Client: A phenylalanine in a loop of my target, a bacterial SMI1/KNR4 family protein, is surrounded by side chains from my nanobody.

The target sequence is MDILTRYLEAYESVIRGPVDAEVADAILTRHGVSNGSYRSWLLASGGGPIGPDWYDGVEELQQSQEKFKEEKWNVAGFVIGWDGAGNPIVLSNGGKILIEDHNFGGIHELAESFDELLAANIR

The starting nanobody is QVQLVESGGGLVQAGGSLKVSCAASGRTSSIFIMAWFRQAPGKEREFVSGIDKAGSTLYADSVKGRFTISRDNTKNTVSLQMDSLKPEDTAVYYCAAEVRERPDGGRGYTTIYWGQGTQVTVSS

In silico complex, binder last:
């Protein structure tokens, strides 16, 4: 059973549910996002938790990009979520999942890829 | 739910070396970053050095090149090797851990746990 299917089974009670590809792709294309694993997750889940962190659905993504820009973080990429302290979680151009931490500072790797992010957070 | 205990502080002459260590216990699997902060009398607590779960390190400019942080995930300890010590490094050194977790059915949160501190005194 693939990683996305395992995630959906584990998180079914807390995710928002599937969204139309046209809605998601309008936002992803606007921001130059072409990551297939992330796209598949967004379509199937509609947003929700992965492990301890919250990941945006289509209704939050644009506002999150604006907030991210306004707050002038050092990490680069497309914001896909936020942790409980308000730290941004970013999909980088190389496919790594990064977080910038304002408490202790620095840019940290949560996962080498979106699939690894899912796999690390499935019980 | 995480407890941090520092050790290794003491008195040392300027130019000397000292190693402080921090042992973490409790629910340590959710620790994402371990760090050292310090507080000199009359000053605000300041970041010294940090290390994340993958081993990536960060240093304050004032200690870069003189201090080395290391983490032993099997023993849940973090250590700070302090070389070329200056009187300005005199402070209480605190271990800190950033824990990220989600309770069942709730929102995720981030909690910072602190140790009691260990005194480092550098005499001129």
């Amino acid at each position: 059973m693939d990683i996305l299917t395992r995630y959906l089974e584990a998180y079914e009670s807390v995710i928002r549910g599937p969204v139309d590809a046209e809605v998601a792709d309008a936002i992803l294309t606007r921001h130059g996002v072409s990551n297939g694993s992330y796209r598949s997750w967004l379509l199937a889940s509609g947003g929700g938790p992965i492990g301890p962190d919250w990941y945006d659905g289509v209704e939050e993504l644009q506002q999150s990009q604006e907030k991210f820009k306004e707050e002038k973080w050092n990490v680069a990429g497309f914001v896909i979520g936020w942790d409980g302290a308000g730290n941004p979680i970013v999909l980088s151009n190389g496919g790594k999942i990064l977080i910038e931490d304002h408490n202790f500072g620095g840019i940290h790797e949560l996962a080498e890829s979106f699939d690894e992010l899912l796999a690390a957070n499935i019980r | 739910q995480v407890q941090l205990v520092e050790s290794g502080g003491g008195l040392v002459q300027a130019g000397g070396s000292l190693k402080v260590s921090c042992a973490a216990s409790g629910r340590t699997s959710s620790i994402f970053i371990m760090a050292w902060f310090r507080q000199a009398p009359g000053k605000e607590r300041e970041f010294v050095s940090g290390i994340d779960k993958a081993g990536s390190t960060l240093y304050a400019d004032s200690v870069k090149g003189r201090f080395t942080i290391s983490r032993d995930n099997t023993k849940n300890t973090v250590s700070l090797q302090m070389d070329s010590l200056k009187p300005e490094d005199t402070a209480v050194y605190y271990c800190a851990a950033e824990v990220r977790e989600r309770p069942d059915g709730g929102r995720g949160y981030t909690t910072i746990y602190w140790g009691q501190g260990t005194q480092v005194t550098v005499s001129s």

Consultant: That is target Phe104, numbering sequentially along each chain rather than by an antibody scheme. Binder Ile33, Ala35, Phe37, Phe47, Ala96, Glu98 and Ile112 all touch it. Every structure and binding outcome here is computed, not measured. Each variant is made from, and compared with, the best design so far, the reference.

Client: Take binder edits D52Y, R102Q and Y109F. In CDR2, Asp52 hydrogen-bonds to target His108. In CDR3, Arg102 lies against target Pro49 and Pro52 and bonds to the Gly51 backbone, while Tyr109 grazes target Gly84. If built, would this variant be expected to beat the start?

Consultant: Probably not; it falls far short. It has no reliable predicted placement on the target, so contacts cannot tell us which edit is responsible.

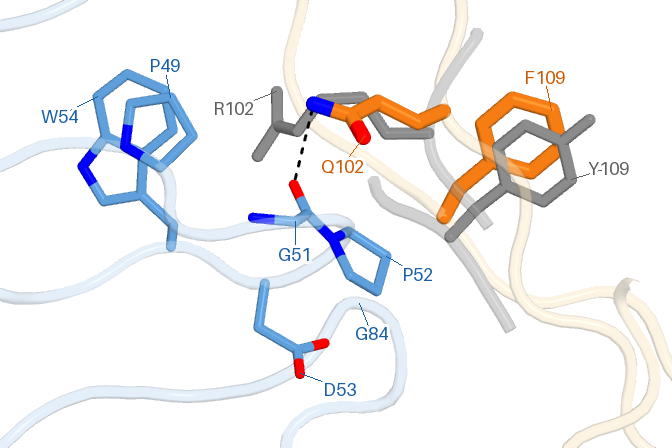
R102Q and Y109F near target Pro49, Gly51, Pro52 and Gly84, with old side chains gray, new ones orange and target residues blue. These views use one predicted model apiece and draw its polar contacts as dashes; a bond that most other predictions lack is treated as absent in the text.

Client: Binder Ala54, in CDR2, has no consistent target contact. Predicted gain, loss or no change from A54L?

Consultant: Gain, and this becomes the reference. Leu54 rests against target Glu109, probably because the longer side chain spans a gap that alanine cannot.

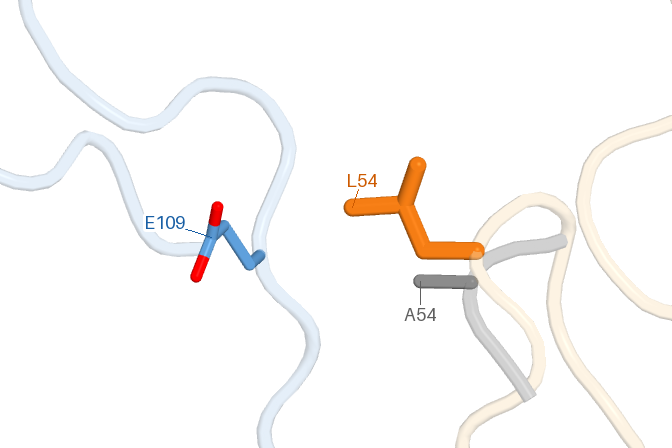
A54L beside target Glu109.

Client: Binder Glu101, in CDR3, only brushes target Pro52. True or false: E101P is predicted to favor binding.

Consultant: False; it is strongly disfavored. Pro101 touches just as little, but binder Arg100 loses target Pro52, and binder Arg102 loses target Pro49 and Gly51. Proline restricts the backbone, which may pull these arginines out of position.

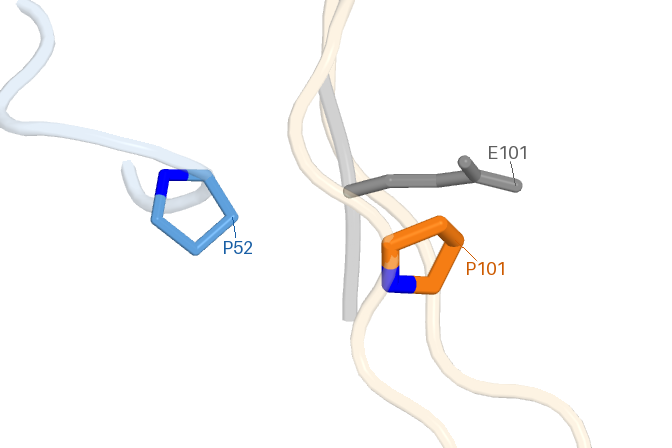
E101P beside target Pro52.

Client: Suppose E101P comes with L58Y, in CDR2, where Leu58 touches target Gly105. Would that be expected to beat the reference?

Consultant: Probably not; it ranks far lower, with no dependable binding geometry. Since E101P alone is so costly, this says little about Tyr58.

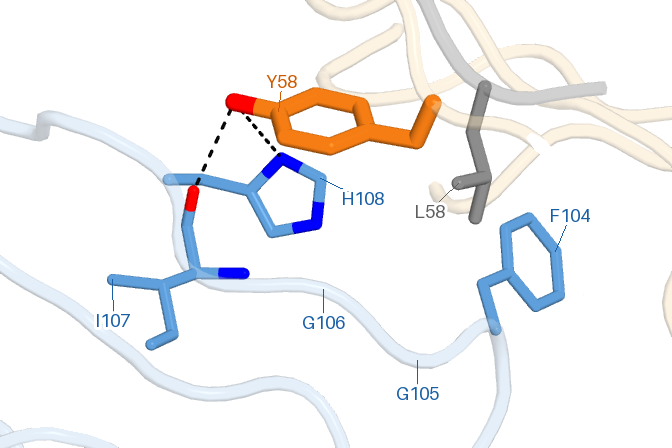
L58Y beside the target stretch from Phe104 to His108.

Client: D52T replaces the aspartate bonded to target His108. T110N, in CDR3, replaces a threonine that touches target Ala85 and bonds to its backbone. Gain, loss or no change from the pair?

Consultant: No real change is predicted, so neither is kept. Thr52 touches target His108 without the hydrogen bond, while Asn110 bonds to target Asp83 and the Gly84 backbone. A loss and a gain may be cancelling.

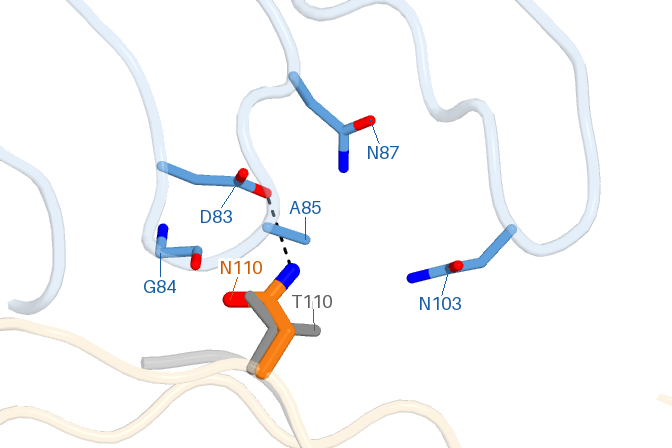
T110N among target Asp83, Gly84 and Ala85.

Client: True or false: D52T alone, at that same His108 contact, would favor modelled binding.

Consultant: False; it disfavors it, probably through the lost hydrogen bond to target His108. The previous variant differs only by T110N, which suggests that Asn110 makes up the deficit there.

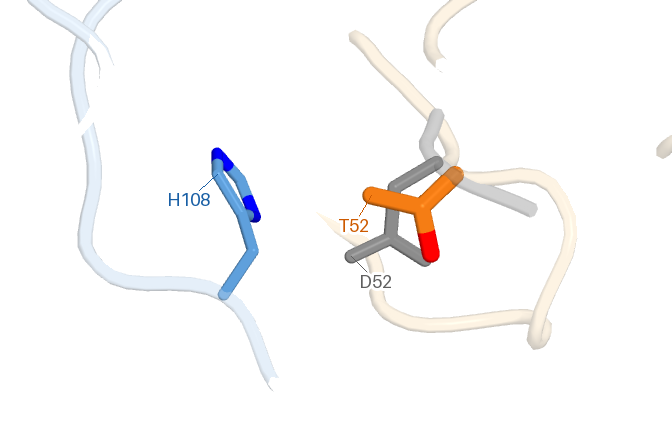
D52T beside target His108.

Client: Consider A35Y, R102L and G108S. Ala35, in CDR1, touches target Phe104; Arg102 holds target Pro49, Gly51 and Pro52; and Gly108, in CDR3, skims target Pro52 and Gly84. Would this variant beat the reference?

Consultant: Probably not; it is predicted to be far worse and finds no convincing placement. Tyrosine may crowd the space for target Phe104, but the three edits cannot be separated.

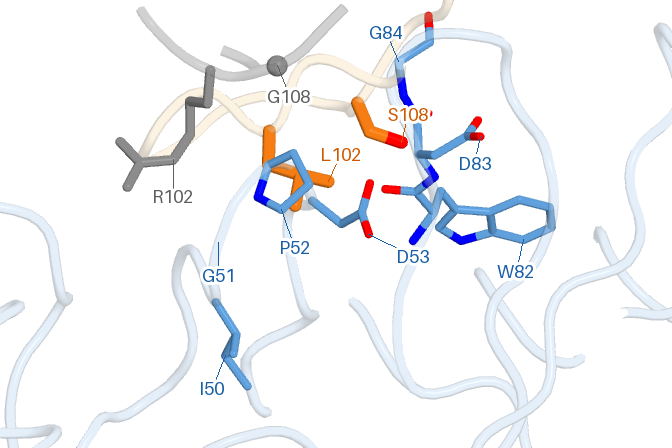
R102L and G108S, laid onto the reference's pose, near target Gly51, Pro52, Asp83 and Gly84.

Client: Gain, loss or no change from D52Y, A97Y and E101W? Asp52 bonds to target His108, while in CDR3 Ala97 and Glu101 lightly touch target Phe104 and Pro52, respectively.

Consultant: A large predicted loss, and the complex is too uncertain to read contacts from. Three added aromatic rings may be more than the interface or the fold can accommodate.

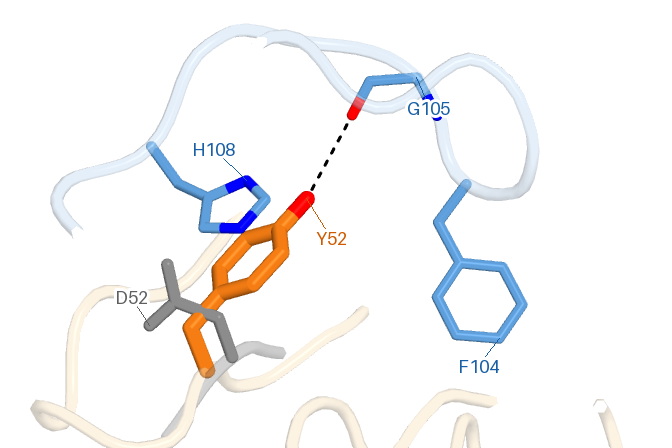
D52Y near target Phe104, Gly105 and His108.

Client: Now pair L58Y with T110N, replacing the leucine on target Gly105 and the threonine on target Ala85. True or false: predicted binding improves.

Consultant: True, and both join Leu54 in the reference. Tyr58 lies against target Gly106 and His108, hydrogen-bonding to His108 and the Ile107 backbone. Asn110 bonds to target Asp83, a natural partner for an amide donor. The earlier comparison supports Asn110; the tyrosine's share is unclear.

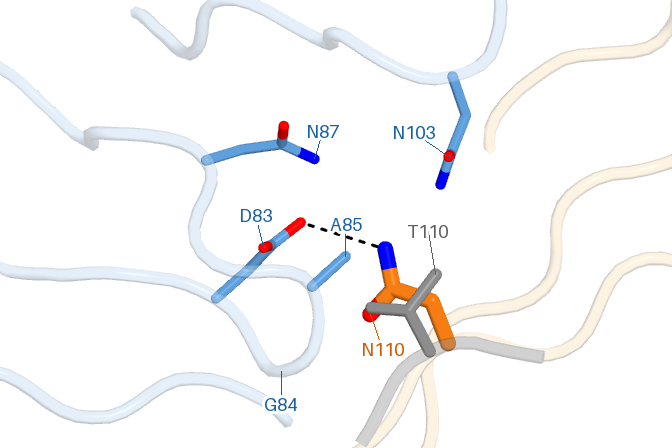
T110N near target Asp83, Ala85 and Asn87.

Client: On this reference, binder Glu101 still hardly reaches target Pro52. Would an E101P variant be expected to bind better?

Consultant: Probably not; it falls far short. Pro101 now sits against target Pro52, and binder Pro103 meets target Gly51, but binder Arg102 loses all three of its partners. The new packing apparently does not repay that disruption.

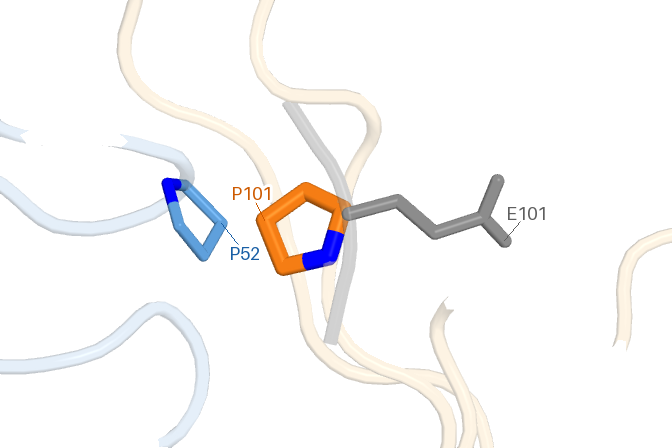
E101P with target Pro52.

Client: What if E101P, by target Pro52, comes with K53R, at a CDR2 lysine lacking any regular target contact? Gain, loss or no change?

Consultant: A large predicted loss. Arg53 merely grazes target Leu110. Pro101 meets target Pro52, but binder Arg102 is dislodged as before, so the same problem seems to persist.

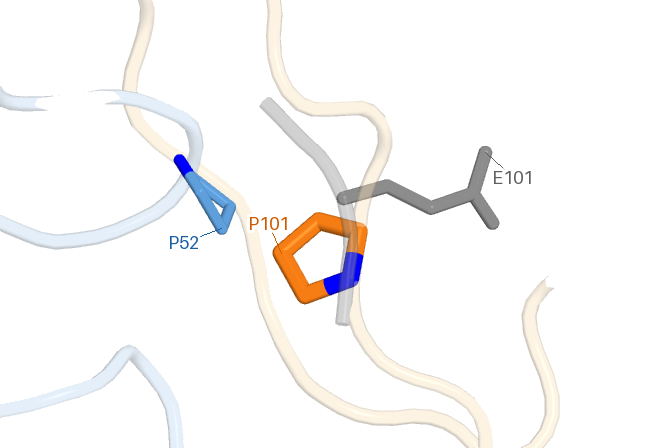
E101P next to target Pro52.

Client: R102G removes the side chain lying on target Pro49 and Pro52, and N110D replaces the amide bonded to target Asp83. True or false: together they favor computed binding.

Consultant: False; they disfavor it greatly. Gly102 scarcely reaches target Pro52. Asp110 bonds to target Asn87, but puts a negative charge near target Asp83 and Asp101. Both repulsion and a looser loop are plausible causes.

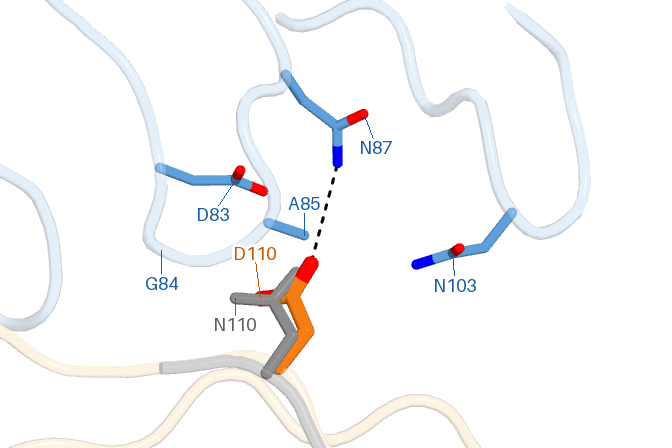
N110D among target Asp83, Ala85 and Asn87.

Client: Y58N removes the ring on target Gly106 and His108, and Y109F alters a residue just brushing target Gly84. Would that variant beat the reference?

Consultant: Probably not; they are predicted to be about even, and the reference stays. Asn58 bonds to the backbone of target Phe104, and Phe109 remains peripheral. Hydrogen bonding may matter more than ring size at binder position 58.

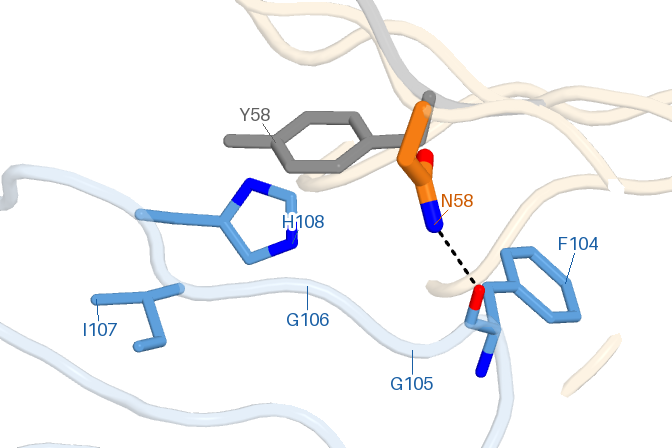
Y58N beside target Phe104 through His108.

Client: Take D52T, E101P and R102I together. Asp52 bonds to target His108, Glu101 skims target Pro52, and Arg102 holds target Pro49, Gly51 and Pro52. Gain, loss or no change?

Consultant: A predicted gain, and all three enter the reference. Thr52 touches target His108, Pro101 rests on target Pro52, and Ile102 has no lasting contact. Binder Tyr58 gains bonds to the backbone of target Phe104 and Gly105, while binder Leu54 leaves target Glu109.

D52T and E101P each rank lower as single edits, so context matters. Every losing Pro101 variant retains Arg102, so the proline may suit the loop only once that neighbor changes. No variant isolates this, and the contacts do not fully explain it.

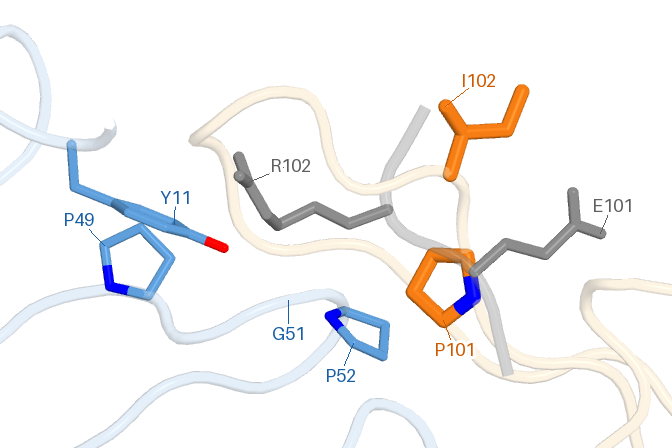
R102I and E101P near target Tyr11, Pro49, Gly51 and Pro52.

Client: Binder Asn110 now bonds to target Asp83 and Gly84 and touches Ala85. True or false: N110Y would favor predicted binding.

Consultant: False; it is far worse. Tyr110 keeps target Ala85 and bonds to target Asn103, but gives up the Asp83 and Gly84 bonds, and binder Glu98 loses its hold on Asn103. The ring probably disrupts a close-fitting polar network.

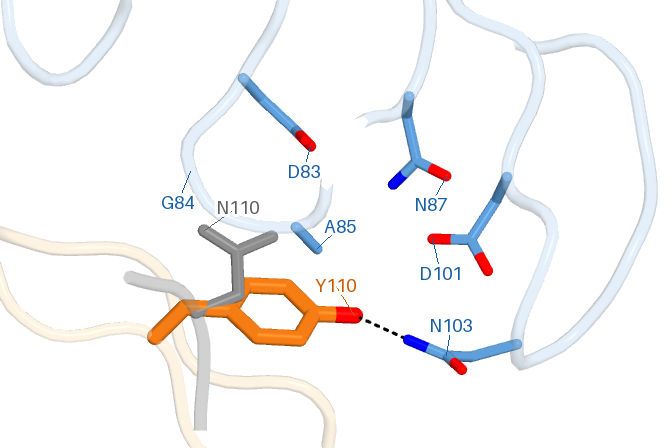
N110Y among target Asp83, Gly84, Ala85 and Asn103.

Client: Which design is best overall?

Consultant: The one carrying D52T, A54L, L58Y, E101P, R102I and T110N. Its interface is confidently modelled, and its predicted binding is far better than the start's.

Its sequence is QVQLVESGGGLVQAGGSLKVSCAASGRTSSIFIMAWFRQAPGKEREFVSGITKLGSTYYADSVKGRFTISRDNTKNTVSLQMDSLKPEDTAVYYCAAEVRPIPDGGRGYNTIYWGQGTQVTVSS

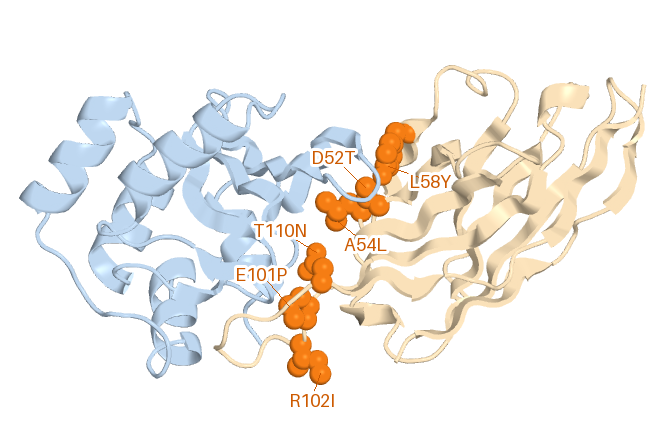
The final complex, with the target pale blue, the binder pale orange and side chains that differ from the start as orange spheres.

Client: So what does this target want from a binder?

Consultant: The predictions favor a largely nonpolar pocket for target Phe104, with small binder Ala35 and Ala96 alongside Ile33, Phe37, Phe47 and Ile112. Nearby, binder Phe32 covers target Ile99, His108 and Leu110, binder Glu98 bonds to target Asn103, and binder Arg100 pairs with target Asp53.

On the binder, they favor a compact, neutral hydrogen-bond donor at 110, a hydrogen-bonding side chain at 58, and leucine over alanine at 54, although its contact does not persist. Positions 52, 101 and 102 are best treated as a set: Asp, Glu and Arg work together, and Thr, Pro and Ile rank higher still.

They disfavor Pro101 beside Arg102, and tyrosine at 110. Negative charge at 110 and large rings at 35, 52 or 97 also look risky, though that evidence comes only from combined edits.